# Substitutions in an antibody Fv against ribosomal protein uL22

The target is uL22, a protein of the large ribosomal subunit. The site is a mostly helical surface that combines a small hydrophobic patch, a histidine and a cluster of acidic side chains.

Target sequence: MMEVTAKLRGAAISAQKARLVADLIRGKSVAHALNILNFSNKKAAVLVKKALESAIANAEHNNSLDVDDLKVSTIYVDEGMSLKRIMPRAKGRADRITKRTCHITVKVGV

Starting Fv: VH: QVQLVQSGAEVKKPGASVKVSCKASGYGSTSRDVHWVRQAPGQGLEWMGYINLKVGYIKYNEKFRGKATMTSDTSASTAYMELSSLRSDDTAVYYCARKLKGRLAMNYWGQGTTVTVSS VL: DIVMTQSPSTLSASVGDRVTITCKASQDINNNLAWYQQKPGKAPKLLISDATTLQSGVPSRFSGSGSGTEFTLTISSLQPDDFATYFCQQLRSYPLTFGQGTKLEIK

Predicted complex (target, then binder):
Amino acid sequence: MMEVTAKLRGAAISAQKARLVADLIRGKSVAHALNILNFSNKKAAVLVKKALESAIANAEHNNSLDVDDLKVSTIYVDEGMSLKRIMPRAKGRADRITKRTCHITVKVGV
Amino acid sequence: QVQLVQSGAEVKKPGASVKVSCKASGYGSTSRDVHWVRQAPGQGLEWMGYINLKVGYIKYNEKFRGKATMTSDTSASTAYMELSSLRSDDTAVYYCARKLKGRLAMNYWGQGTTVTVSS
Amino acid sequence: DIVMTQSPSTLSASVGDRVTITCKASQDINNNLAWYQQKPGKAPKLLISDATTLQSGVPSRFSGSGSGTEFTLTISSLQPDDFATYFCQQLRSYPLTFGQGTKLEIK
């Protein structure tokens, strides 16, 4: 079984949020996965779709595979770097915020 | 045998839109992707993107995102490309093309649709 | 974007001549290159795929060579039917891009 991989590193979303979307498309045909992602209103769906489209492009160029034959054989999300930031608020106050990131790995195959 | 038959020539005024069709027949060993390629008068070829007729996946050349909108009618085996807010520099011949499955090069081409944008 | 540069832009030659058209890619495209012939008023016709593979129905006087960044199309004995414009195309990455074309004029 041939698998073709793409990884989106440093996606600006928490791994938890990305995994919820990733779970929806695991094992699906690329056609079905694209439908799920296109009709989702979640920010994570945009990022997961970006990773999926990179895998599709790799399959087309490196392995001469057609998009209509592909399935999402593997998808997983690793936690990336987190950045702690100070957000200015009302006079004399500042919030601490954490900017989470993740790495989304998608593998497609026939 | 694979055939790609395109809609006829169009003459439009600036600001209008046009929708070019490409009917694909004879699927055999061909990819379900329909590519669009333009050629301005006396100029070379520019790839605009493709649409997959089976699953509706679209890949645009970012140069044409917003100008071109690709759609399809799977039951009629027809791809469409709509060009919006036409300008005189959109005057060109627009081709559809298809490749064989497992190949990258474009084996089959439509006859071309001439779109002329003039006042 | 991968830029494809053809040379020469125009080539004049006589029937029976051996002609060579060159296509240079701005980065490594392995063998993901095609050659097309286009006659006035007609759609392009695929001649060569994968840099070297001659397509069915294409006369054997056409051949392709090269890999990586430099590619050539050769016509071993030019015929009157070969008057046309020739394009290379890279298929390595999106956006797919064509060379600017080489117009072959028969003297």

All structures and outcomes here come from computer modelling of the interface, and none is a measurement. Antibody residues carry H: (heavy) or L: (light) and are numbered sequentially along each chain; residues without a prefix belong to the target.

At the start, CDR-H2 lies across Ala31, Leu34, Ile56 and Val67 and hydrogen-bonds to Glu60 and Asp68. Lysines in CDR-H3 face Asp66, Asp68 and Asp69, while CDR-L3 sits around Glu60, His61 and Asn62.

1. H:S31T, in CDR-H1, decreases predicted affinity. Serine and threonine both only graze Asp66, but H:Lys99 and H:Lys101 lose their salt bridges to that residue, and the backbone hydrogen bond from L:Leu91 to His61 also goes. The extra methyl may shift how the loops sit. The starting Fv remains the working design.

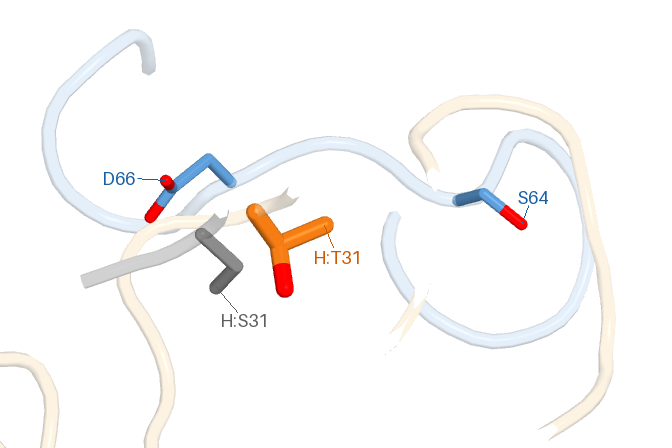
H:S31T near Ser64 and Asp66, with the old side chain in gray, the new one in orange and target residues in blue. Throughout, dashed lines are the polar contacts of just the one model drawn; the text counts only contacts that most of the models share.

2. H:K101R, in CDR-H3, leaves predicted binding about the same. Arginine keeps the salt bridges to Asp66, Asp68 and Asp69 and adds some packing against Asp66. The positive charge seems to matter more than which group carries it, and lysine stays.

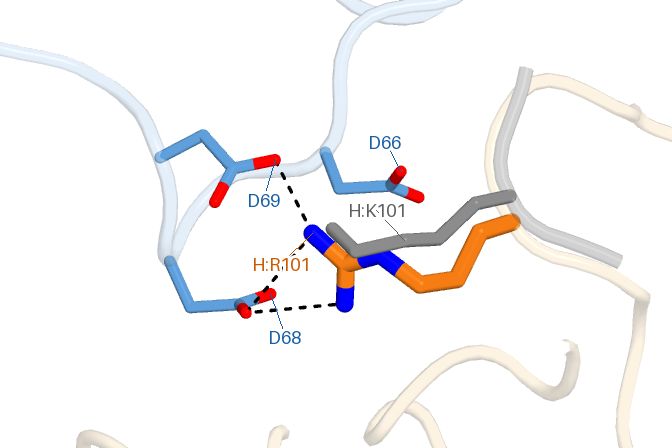
H:K101R beside Asp66, Asp68 and Asp69.

3. With H:K54R + H:N107H, predicted binding is much weaker. H:Lys54 in CDR-H2 rests against Asp68, while H:Asn107 in CDR-H3 has no consistent target contact. The variant cannot be placed reliably on the target, and the old contacts do not reveal which substitution is responsible. Both are dropped.

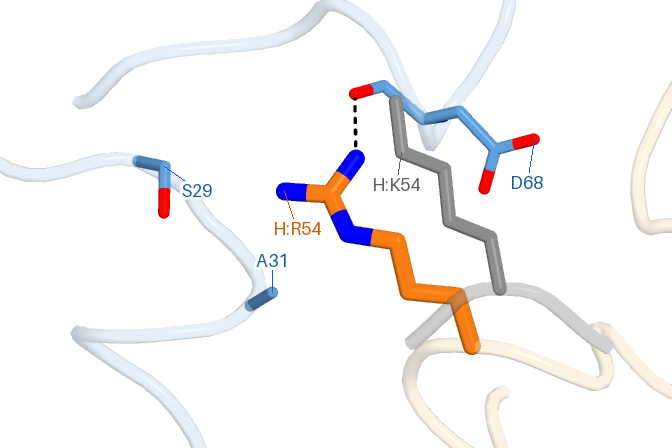
H:K54R with Ser29, Ala31 and Asp68.

4. H:N52D is predicted to impair binding severely. This CDR-H2 asparagine lies against Val67 and Asp68 and hydrogen-bonds to the latter; with aspartate, no dependable binding geometry emerges. The shapes are nearly identical, so the likely problem is trading a hydrogen-bond donor for a negative charge beside a carboxylate. Asparagine is retained.

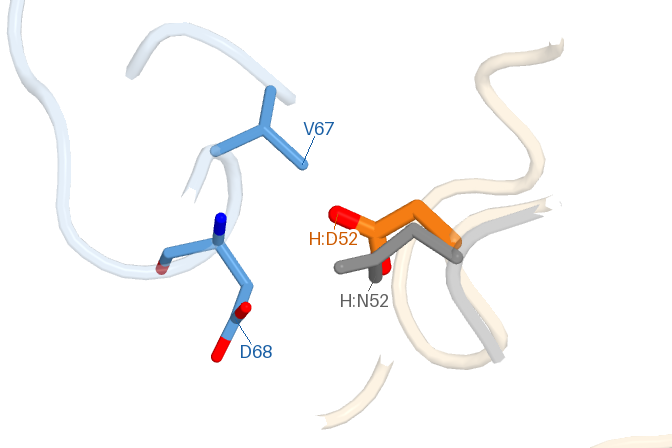
H:N52D laid onto the working design's pose, next to Val67 and Asp68.

5. H:Y57S scores far below the working design and is discarded. The CDR-H2 tyrosine spans Leu34, Glu53, Ile56 and Val67, covering much of the hydrophobic patch. The variant's placement is uncertain, but serine is probably too short and polar to stand in for the ring.

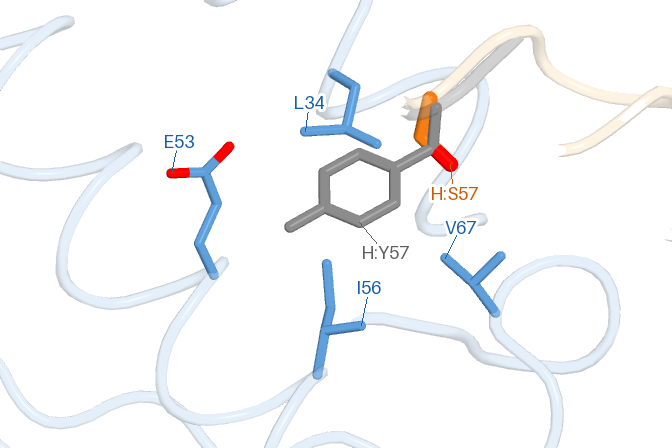
H:Y57S superimposed on the earlier pose, with Leu34, Glu53, Ile56 and Val67.

6. H:R32N + L:N32K increases predicted affinity. In CDR-H1, arginine simply leans on Asp68, whereas asparagine also hydrogen-bonds to it. In CDR-L1, an asparagine that hardly reaches His61 becomes a longer lysine that donates a hydrogen bond to its backbone. Either new bond could account for the gain, and the pair enters the working design.

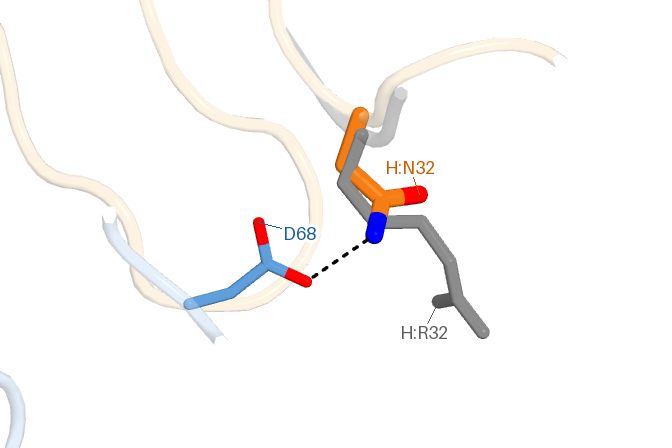
H:R32N beside Asp68.

7. With H:N32Y + H:V55I, the modelled interface improves. H:Tyr32 gives up the hydrogen bond to Asp68 and only brushes it. In CDR-H2, isoleucine keeps valine's contacts with Ala31 and Asp68 and also reaches Val67, while H:Gly102 gains a backbone hydrogen bond to Asp66. Fuller hydrophobic packing is a plausible cause, though this step does not separate the substitutions. Both are carried forward.

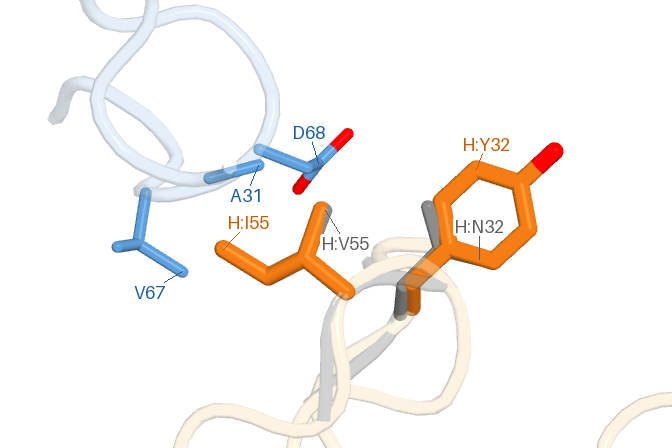
H:V55I and H:N32Y with Ala31, Val67 and Asp68.

8. H:Y50A + H:Y57T sharply decreases predicted affinity. H:Tyr50 packs against Glu60 and hydrogen-bonds to it, and H:Tyr57 by now adds a hydrogen bond to Glu53 to its packing. Without these CDR-H2 rings, the model finds no convincing complex. Lost contact surface is the likely reason, although the share due to H:Y50A is unknown. Both tyrosines stay.

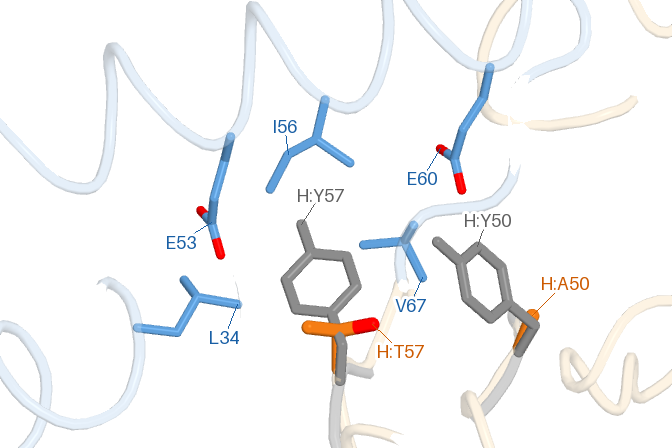
H:Y57T and H:Y50A laid onto the earlier pose, with Leu34, Glu53, Ile56, Glu60 and Val67.

9. L:L96D, in CDR-L3, is predicted to improve binding. Leucine makes only marginal contact with His61, whereas aspartate hydrogen-bonds to it. A carboxylate is a good partner for an imidazole NH, which apparently outweighs losing the backbone hydrogen bond from L:Leu91 to His61. Unlike the aspartate in step 4, this one faces a group that can donate to it. It joins the working design.

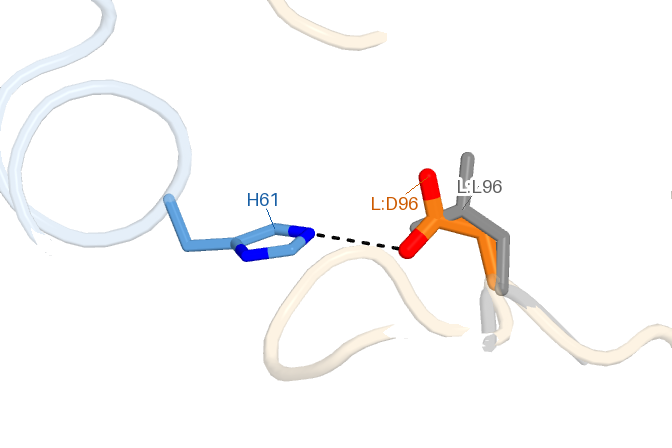
L:L96D next to His61.

10. H:Y32N + L:Y94D scores about level with the working design. H:Asn32 regains its packing and hydrogen bond with Asp68. In CDR-L3, aspartate gives up the tyrosine's contacts with Ala57 and Glu60 but stays against His61 and hydrogen-bonds to it. Elsewhere, H:Lys59 forms a salt bridge with Glu60 and H:Leu104 meets Ser64, while H:Lys101 loses its bridge to Asp68 and L:Lys32 its bond to the His61 backbone. The gains and losses may cancel, and neither substitution is kept.

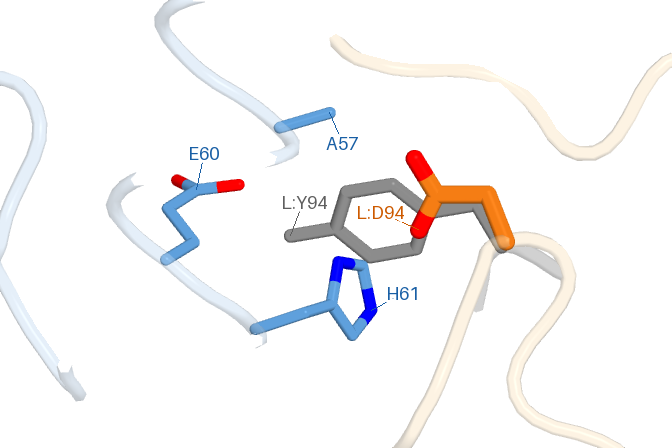
L:Y94D with Ala57, Glu60 and His61.

11. Under H:Y57F + H:G102P, the modelled interface deteriorates badly. Phenylalanine keeps the ring but lacks the hydroxyl that bonds to Glu53. Proline restricts the CDR-H3 backbone and removes its NH where glycine skims Ser64 and Asp66. Either could do harm, and with no trustworthy structure to inspect, the cause remains open. The pair is rejected.

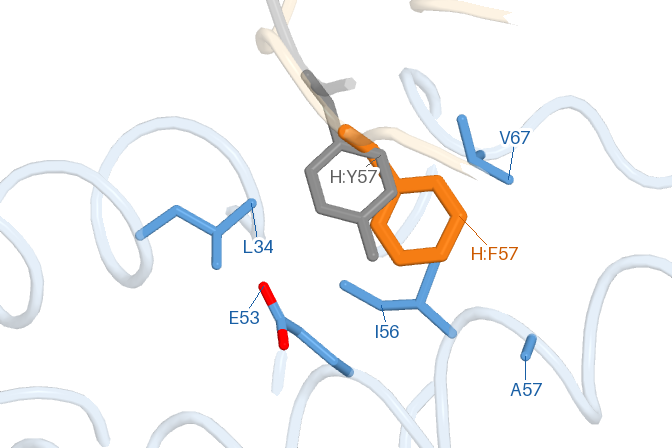
H:Y57F among Leu34, Glu53, Ile56, Ala57 and Val67.

12. H:I55F + L:D96Y makes predicted binding far weaker. A bulky ring replaces the isoleucine that fits against Ala31, Val67 and Asp68, and another replaces the aspartate bonded to His61. The variant has no well-defined position on the target, so crowding and loss of that bond are only possible explanations. The working design is unchanged.

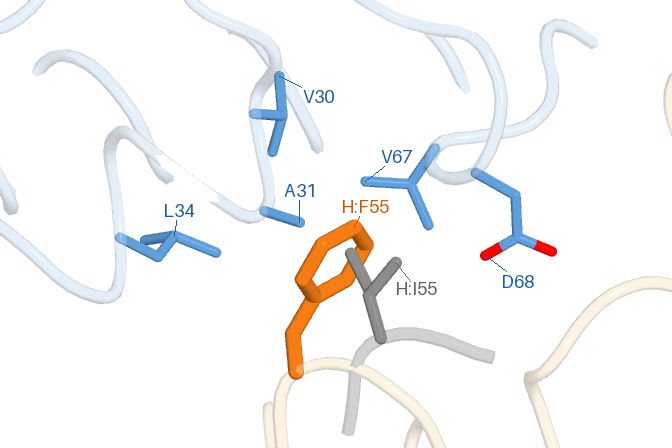
H:I55F with Val30, Ala31, Leu34, Val67 and Asp68.

13. L:S93G has no appreciable effect on predicted affinity. Either residue at this CDR-L3 position makes just glancing contact with His61, suggesting that the serine side chain contributes little. It is left in place.

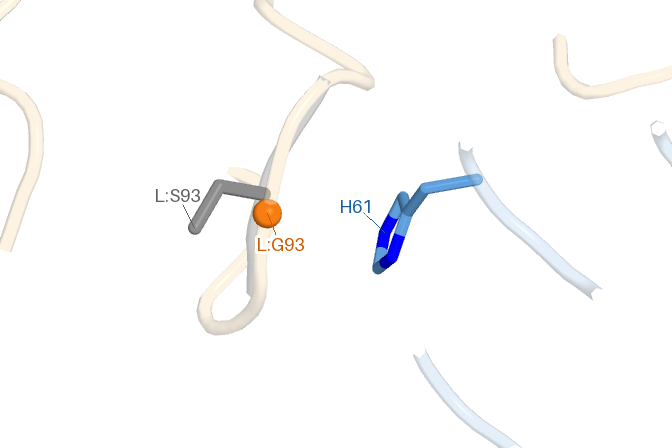
L:S93G near His61.

14. H:G102Y is predicted to impair binding greatly. Glycine passes lightly by Ser64 and Asp66, and the tyrosine variant cannot be positioned with confidence. There may be no room for a ring, or CDR-H3 may need backbone angles that favor glycine. Both readings would also fit the proline variant in step 11. Glycine stays.

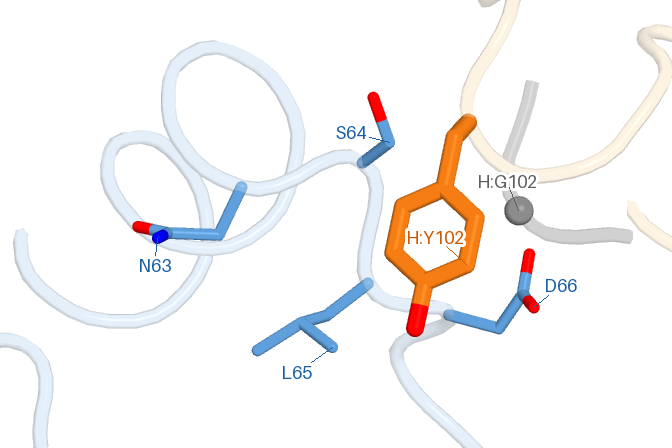
H:G102Y laid onto the earlier pose, beside Asn63, Ser64, Leu65 and Asp66.

15. H:I55F on its own scores far below the working design. Phenylalanine still touches Ala31 and Asp68 but loses Val67, and new packing of H:Tyr32 against Asp68 does not compensate. A flat ring probably fits this spot less well than branched valine or isoleucine. The substitution is not kept, and it could by itself explain step 12, leaving the effect of L:D96Y unknown.

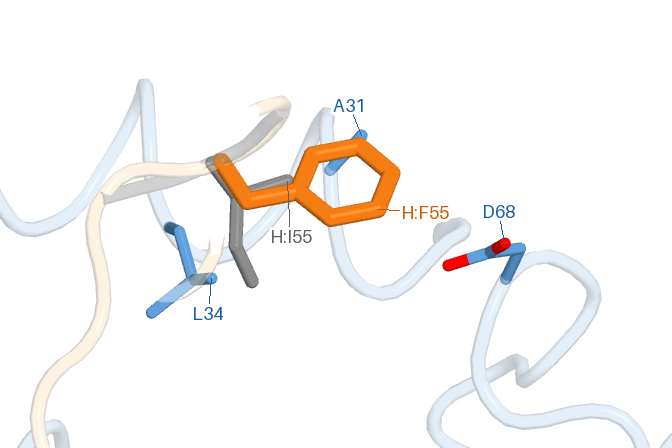
H:I55F with the previous binder laid onto the new pose, near Ala31, Leu34 and Asp68.

The best design overall is the one from step 9, which differs from the start by H:R32Y + H:V55I + L:N32K + L:L96D. Its predicted binding is far stronger than that of the starting Fv, and its interface is modelled with confidence.

Final Fv: VH: QVQLVQSGAEVKKPGASVKVSCKASGYGSTSYDVHWVRQAPGQGLEWMGYINLKIGYIKYNEKFRGKATMTSDTSASTAYMELSSLRSDDTAVYYCARKLKGRLAMNYWGQGTTVTVSS VL: DIVMTQSPSTLSASVGDRVTITCKASQDINNKLAWYQQKPGKAPKLLISDATTLQSGVPSRFSGSGSGTEFTLTISSLQPDDFATYFCQQLRSYPDTFGQGTKLEIK

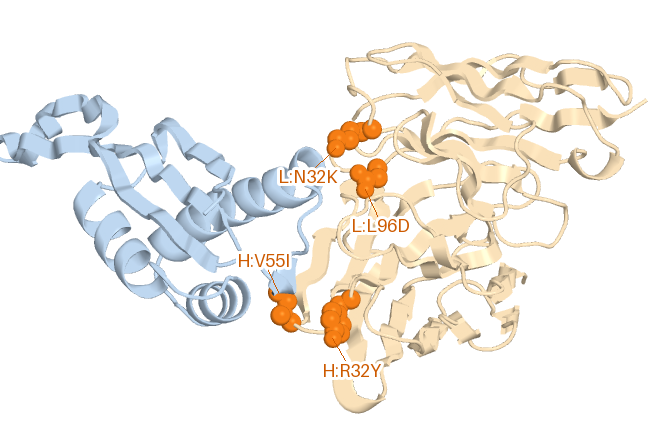
The final complex, with the target in pale blue, the Fv in pale orange and the side chains that differ from the start as orange spheres.

So what does this target want? On the hydrophobic patch, the predictions favor H:Tyr57 across Leu34, Ile56 and Val67, with its hydroxyl reaching Glu53, and a branched aliphatic residue such as H:Ile55 against Ala31 and Val67. At the aspartate cluster, they favor a neutral donor, H:Asn52, and a positive charge at H:101, where lysine and arginine do about equally well.

Around His61, the favored design offers hydrogen-bond partners: L:Asp96, whose benefit is seen in isolation, and L:Lys32, which arrives as part of a pair. L:Arg92 bonds to neighboring Asn62. H:Tyr50 and L:Tyr94 hold Glu60, though neither is tested alone and the latter can be replaced in one combination.

The predictions argue against an acid at H:52, a small polar residue at H:57, phenylalanine at H:55 and a bulky replacement for H:Gly102. Even a conservative change at the rim, such as H:S31T, can cost predicted affinity.